# An antibody Fv against an Actinomycetota glutaredoxin domain

The starting design is an antibody Fv whose heavy and light chains both reach the target, a glutaredoxin domain-containing protein from Actinomycetota.

Target: MSEIVLYGADWCGDCRRAKAWLREHEVPFTDVDVEHDDAARDKAIEIAGGRKNIPVIVLPDGAVLVEPTTTQLAQAIKR

Starting design: VH: EVQLQQSGAELVKPGASVKLSCTASGFTIYSQEIHWVKQRPEQGLEWIGRIKAGAGSTKYDPKFQGKATITADTSSNTAYLQLSSLTSEDTAVYYCARFSNESYWGQGTTLTVSS VL: DIVLTQSQKFMSTSVGDRVSVTCKASQNVNSFLAWYQQKPGQSPKALIYSASTRYSGVPDRFTGSGSGTDFTLTISNVQSEDLAEYFCQQDESTLLTFGGGTKLEIK

Heavy CDR-H1 and CDR-H2 gather around target W11 and the acidic D14, E35 and E67. The light chain meets the target helix carrying R16, R17 and A20. Numbering runs sequentially along each chain, and binder residues are marked heavy or light. Nothing here is measured: every structure and effect comes from computational prediction.

## The heavy loops and their light-chain neighbours

Q: Heavy F99, in CDR-H3, only grazes target R16. How does heavy F99->L alter predicted recognition of the target?

A: Predicted recognition improves, and the edit is kept. Leucine grazes R16 just as lightly, so the contacts do not explain the gain.

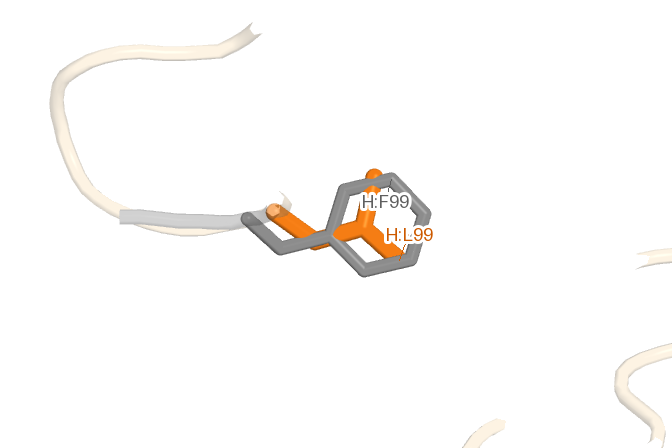
Heavy F99->L, with no target residue near enough to draw; close-ups show old side chains in gray, new ones in orange and target residues in blue. These views use one predicted model apiece and draw its polar contacts as dashes; a bond that most other predictions lack is treated as absent in the text.

Q: Heavy S31 rests on target W11 and hydrogen-bonds to it through the backbone. Heavy K52 touches W11, salt-bridges to target D14 and E67, and bonds to the target I54 backbone. Is heavy S31->I/K52->S an upgrade or a downgrade for predicted binding?

A: A large downgrade. The model cannot place the binder reliably. Serine lacks lysine's reach and charge, a plausible cause, though the edits are not tested separately.

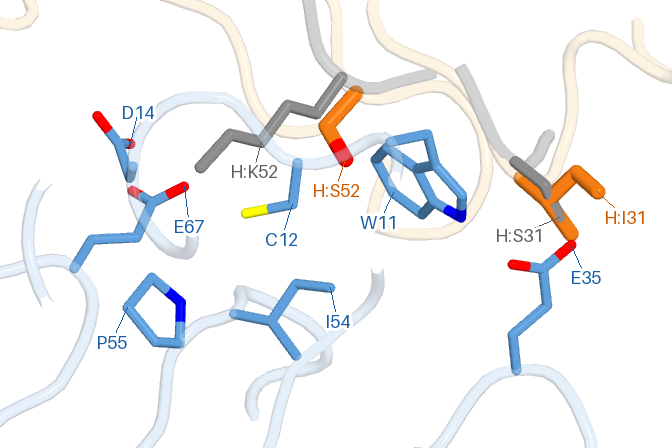
Heavy S31->I/K52->S beside target W11, D14, E35, I54 and E67.

Q: Heavy S31 lies against target W11, and heavy S57 hydrogen-bonds to target E67. What is the expected affinity change for heavy S31->D/S57->I?

A: A large predicted decrease, with no dependable docked structure. Aspartate may be repelled by target E35, and isoleucine has no hydroxyl for E67. Either could be responsible.

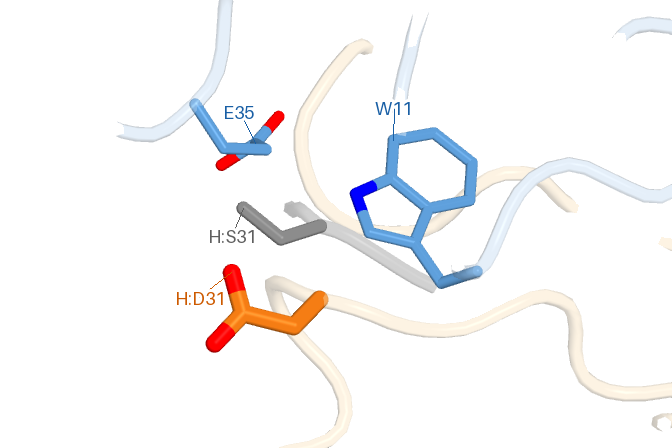
Heavy S31->D near target W11 and E35.

Q: Heavy S31 contacts target W11, while light F32, in CDR-L1, covers target R17 and A20. Does heavy S31->V with light F32->L improve, impair or maintain predicted binding?

A: It likely impairs it. Valine keeps the backbone bond to W11 but no longer packs against it. Leucine retains both helix contacts, and heavy L99 gains a backbone bond to target R16. The looser fit at W11 may contribute, but neither edit is isolated.

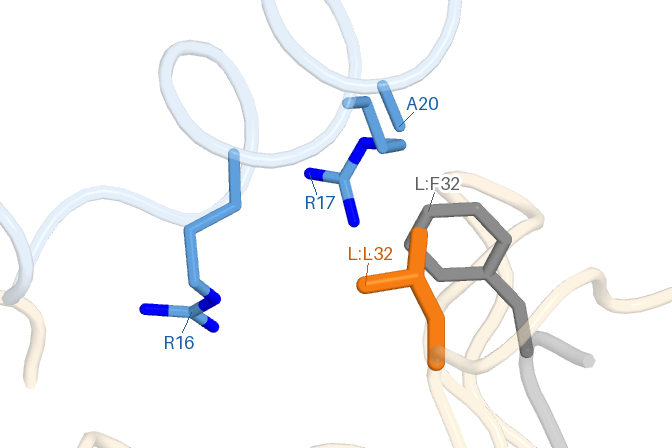
Light F32->L facing target R16, R17 and A20.

Q: Heavy K52 bridges target D14 and E67, and heavy A55 nestles against the target's own K52 and N53. How would heavy K52->I/A55->L change the modelled interaction?

A: It would weaken it greatly, leaving the binding mode uncertain. Both variants that replace heavy K52 fare this way, suggesting that the two acids need its positive charge. Crowding by leucine could also matter.

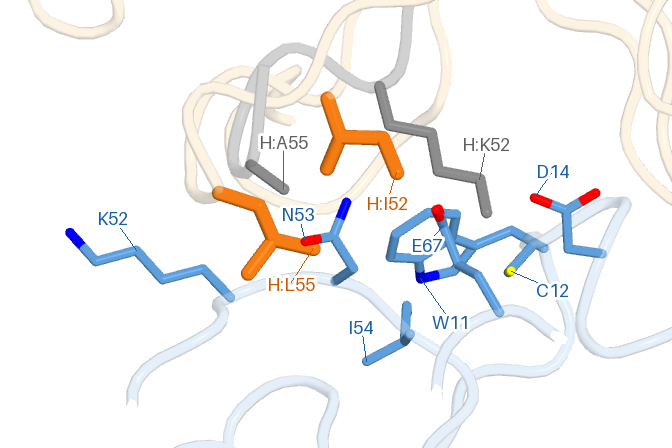
Heavy K52->I/A55->L among target W11, D14, K52, N53 and E67.

## Charged residues facing the target helix

Q: Heavy E33 lies against target W11 and C12 and hydrogen-bonds to the target G13 backbone, close to the like charge of target D14. Would heavy E33->I be predicted to beat the best design so far?

A: Probably not; it would fall far short, with no trustworthy placement. Isoleucine removes a possible repulsion but cannot accept a hydrogen bond. The bond at G13 and the glutamate's fit apparently outweigh the nearby charge.

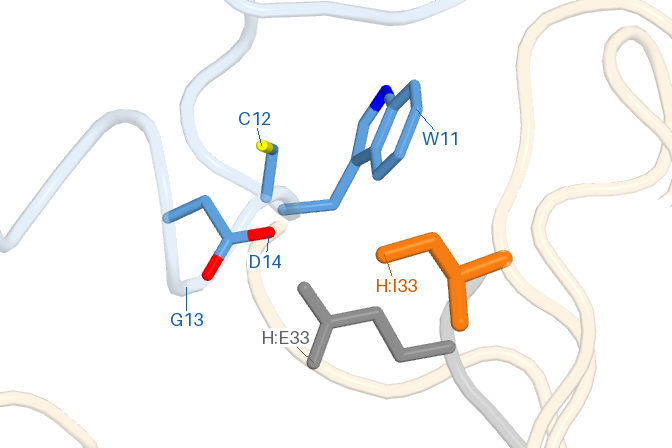
Heavy E33->I next to target W11, C12, G13 and D14.

Q: Light D91, in CDR-L3, salt-bridges to target R16 and makes a backbone hydrogen bond to target R17. How does light D91->N alter predicted recognition?

A: Predicted recognition worsens sharply. The backbone bond survives, but the salt bridge goes. Asparagine is nearly the same size as aspartate, so the negative charge is probably what counts.

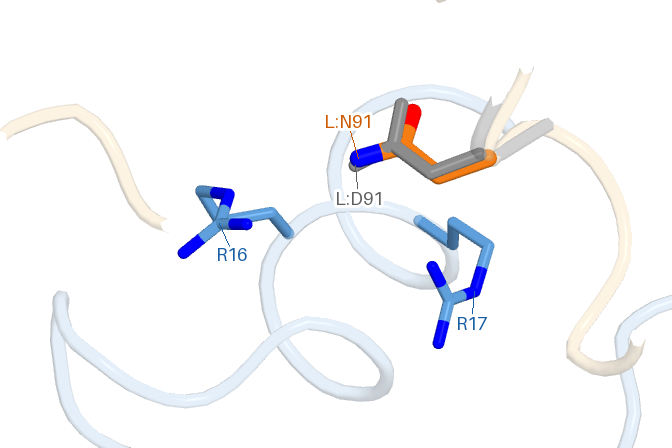
Light D91->N beside target R16 and R17.

## The rim and the acidic patch

Q: Heavy Q32 brushes target W11, and light T94 has only faint contact with target D14 and R17. For predicted binding, is heavy Q32->A with light T94->F an upgrade or a downgrade?

A: An upgrade, and both edits carry forward. Alanine still brushes W11, while phenylalanine packs against target T69. Heavy R50 gains a salt bridge to target E67, although heavy S31 loses its backbone bond to W11. The added packing and charge pairing may explain the gain, but neither edit can take sole credit.

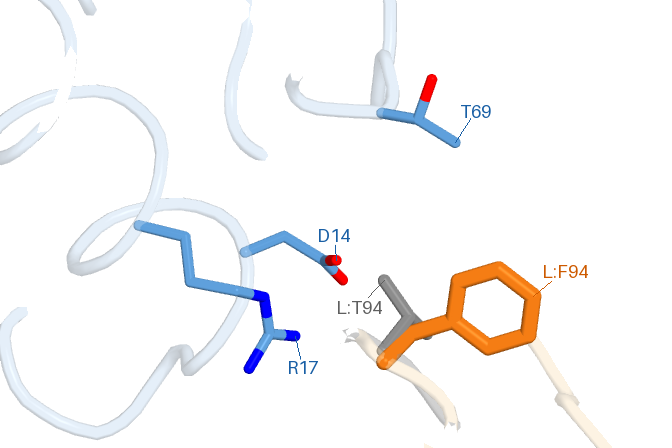
Light T94->F with target D14, R17 and T69.

Q: Heavy K59 just reaches target T69, and light N30 just reaches target E24. What affinity change is expected for heavy K59->L with light N30->Y?

A: A large predicted decrease. Tyrosine lies against E24, but leucine makes no lasting contact. Heavy R50 loses its bridge to target E67, and light F32 loses its packing on target R17. These losses suggest that the pair shifts how the binder sits.

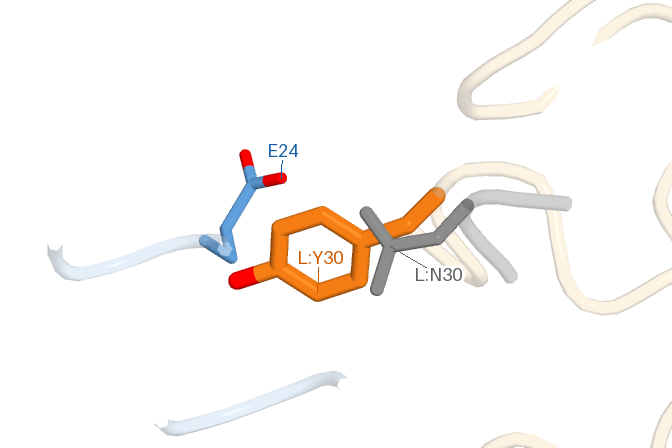
Light N30->Y beside target E24.

Q: Heavy R50, in CDR-H2, salt-bridges to target D14 and E67. Does heavy R50->F improve, impair or maintain predicted binding?

A: It likely impairs it. Phenylalanine only skims D14, and heavy S31 loses its hydrogen bond to target E35. An uncharged ring cannot pair with either acid, which probably accounts for the drop.

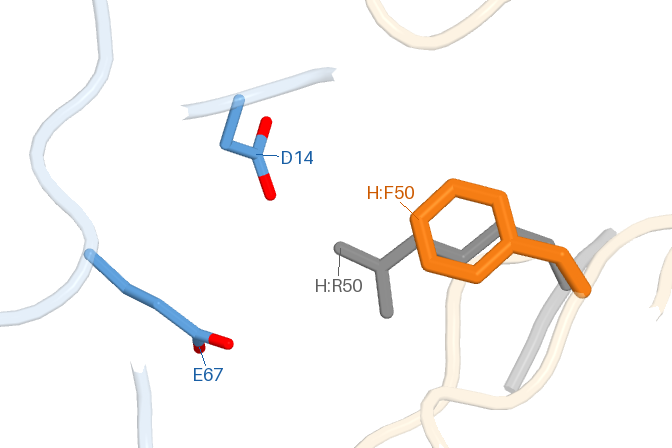
Heavy R50->F near target D14 and E67.

Q: Heavy R50 pairs with those same two acids, and heavy S100 lightly touches target W11 and R16. How would heavy R50->K/S100->N change the modelled interaction?

A: It would weaken it greatly. Lysine keeps only the D14 bridge and sits near the like charge of target R17, while asparagine stays marginal. New links form from heavy E33 to the target D14 backbone, heavy K59 to target E67, and light S31 to target E24.

However, heavy A55 leaves target K52 and N53, and light D91 loses its bridge to R16. Arginine's broad charged head may span the acids better than lysine's, though the second edit could share the blame.

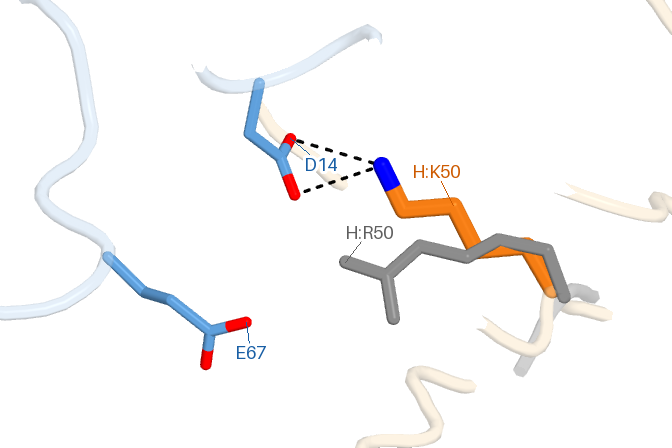
Heavy R50->K near target D14 and E67.

## Around the edges of the site

Q: Heavy Y30 grazes target W11 and K52, and light E92 grazes target R17. Would heavy Y30->T with light E92->A be predicted to beat the best design so far?

A: Most likely, yes, and both edits are kept. Threonine grazes only W11, alanine still grazes R17, and heavy S31 stops packing on W11. Both side chains shrink, but the contacts give no clear reason for the gain.

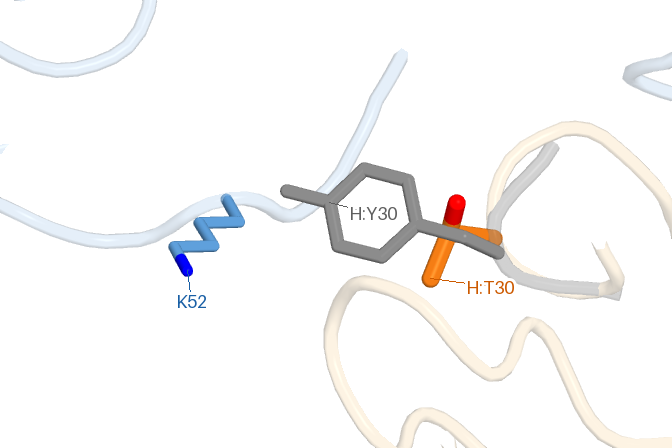
Heavy Y30->T near target K52.

Q: Light N30 now hydrogen-bonds to target E24. How does light N30->I alter predicted recognition?

A: Predicted recognition is essentially unchanged, so asparagine stays. Isoleucine makes only slight contact with target A20 and E24, and heavy K52 stops packing against target E67. The E24 bond seems dispensable, perhaps because water competes for it at the rim.

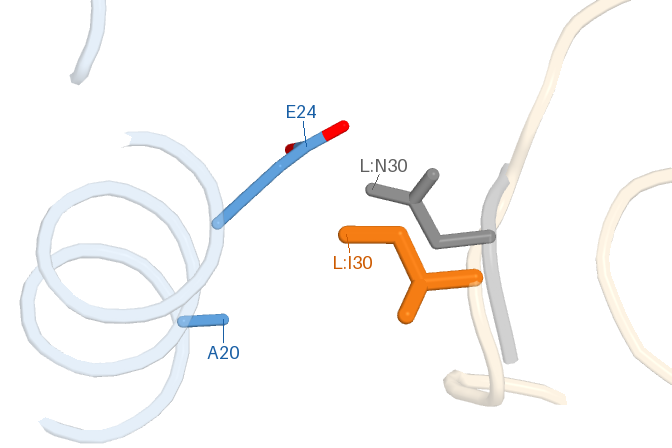
Light N30->I beside target A20 and E24.

Q: Heavy A55 sits against target K52 and N53, and light F32 spreads over target R16, R17 and A20. For predicted binding, is heavy A55->S with light F32->L an upgrade or a downgrade?

A: Neither; it is a sideways move and is not adopted. Serine keeps both of alanine's contacts. Leucine holds only R17, while light N28 gains a hydrogen bond to target E24. The aromatic ring appears optional here, which hints that valine contributes to the earlier drop with this same leucine, although the background differs.

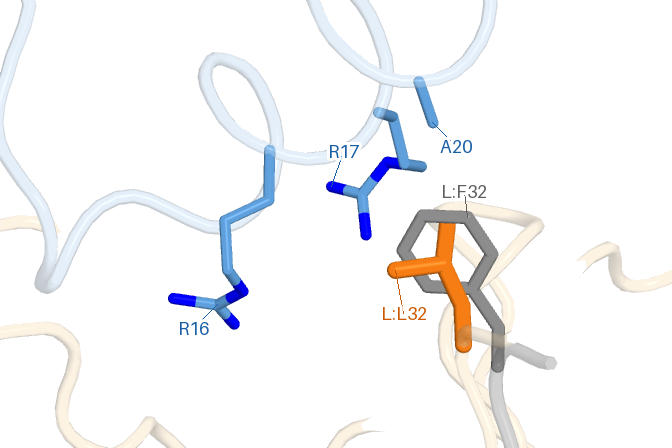
Light F32->L facing target R16, R17 and A20.

Q: Heavy S31 hydrogen-bonds to target E35, and heavy G54 makes glancing contact with target K52. What is the expected affinity change for heavy S31->L/G54->E?

A: None to speak of in the prediction, so neither edit is kept. Leucine gives up the bond and only brushes target W11 and E35. Glutamate salt-bridges to target R41 and packs against target K52. The gain and loss may cancel, or both may be minor.

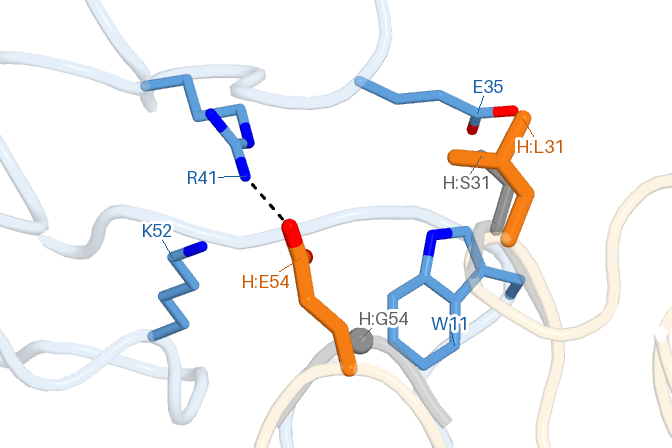
Heavy S31->L/G54->E with target W11, E35, R41 and K52.

Q: Heavy G54 skims target K52, and heavy S100 skims target W11 and R16. Does heavy G54->T/S100->Y improve, impair or maintain predicted binding?

A: It likely maintains it, and the best design so far stands. Threonine packs against target K52 and tyrosine against target G13 and R16, while heavy K52 loses its packing on target E67. There seems to be room for larger side chains, with little reward for filling it.

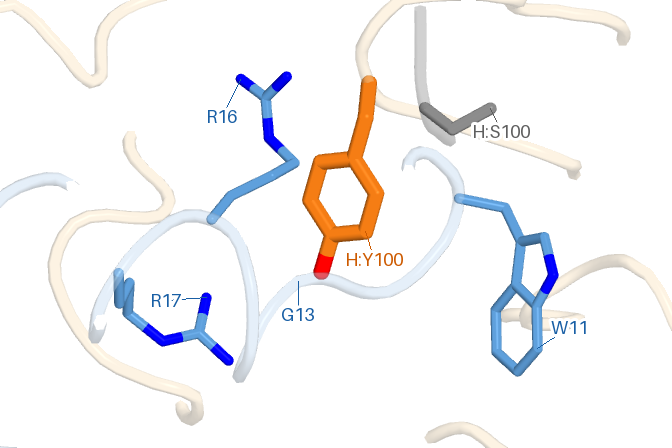
Heavy G54->T is omitted from this view of heavy S100->Y with target W11, G13, R16 and R17.

## What the target asks of a binder

The best design overall carries heavy Y30->T/Q32->A/F99->L and light E92->A/T94->F. It is predicted to bind far better than the start, with a confidently modelled interface.

Final design: VH: EVQLQQSGAELVKPGASVKLSCTASGFTITSAEIHWVKQRPEQGLEWIGRIKAGAGSTKYDPKFQGKATITADTSSNTAYLQLSSLTSEDTAVYYCARLSNESYWGQGTTLTVSS VL: DIVLTQSQKFMSTSVGDRVSVTCKASQNVNSFLAWYQQKPGQSPKALIYSASTRYSGVPDRFTGSGSGTDFTLTISNVQSEDLAEYFCQQDASFLLTFGGGTKLEIK

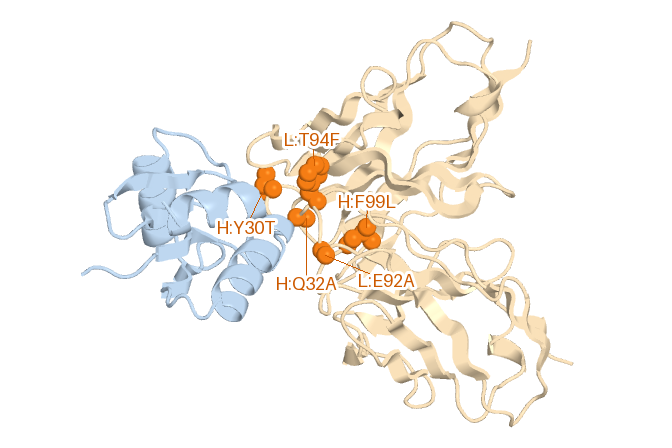
The final complex, with the target in pale blue, the binder in pale orange and side chains that differ from the start as orange spheres.

The predictions favor a core of matched charges and hydrogen bonds. Target D14 and E67 are served by arginine at heavy 50 and lysine at heavy 52, with the heavy S57 hydroxyl also reaching E67. Target R16 calls for an acid at light 91, and the W11–G13 stretch suits glutamate at heavy 33. Single edits support heavy E33, heavy R50 and light D91 directly, while the evidence for heavy K52 and S57 comes from pairs.

The predicted gains all come from positions that start with only faint contact: smaller side chains at heavy 30, 32 and 99 and light 92, and an aromatic ring at light 94. Only the heavy 99 edit is tested alone. Small residues at heavy 31 and 55 and phenylalanine at light 32 remain reasonable choices, though some replacements are tolerated.

The predictions argue against making the core's polar residues hydrophobic, neutralising light D91, or assuming that lysine can stand in for heavy R50. Extra rim contacts do not reliably help, and they accompany large predicted losses when a core salt bridge breaks.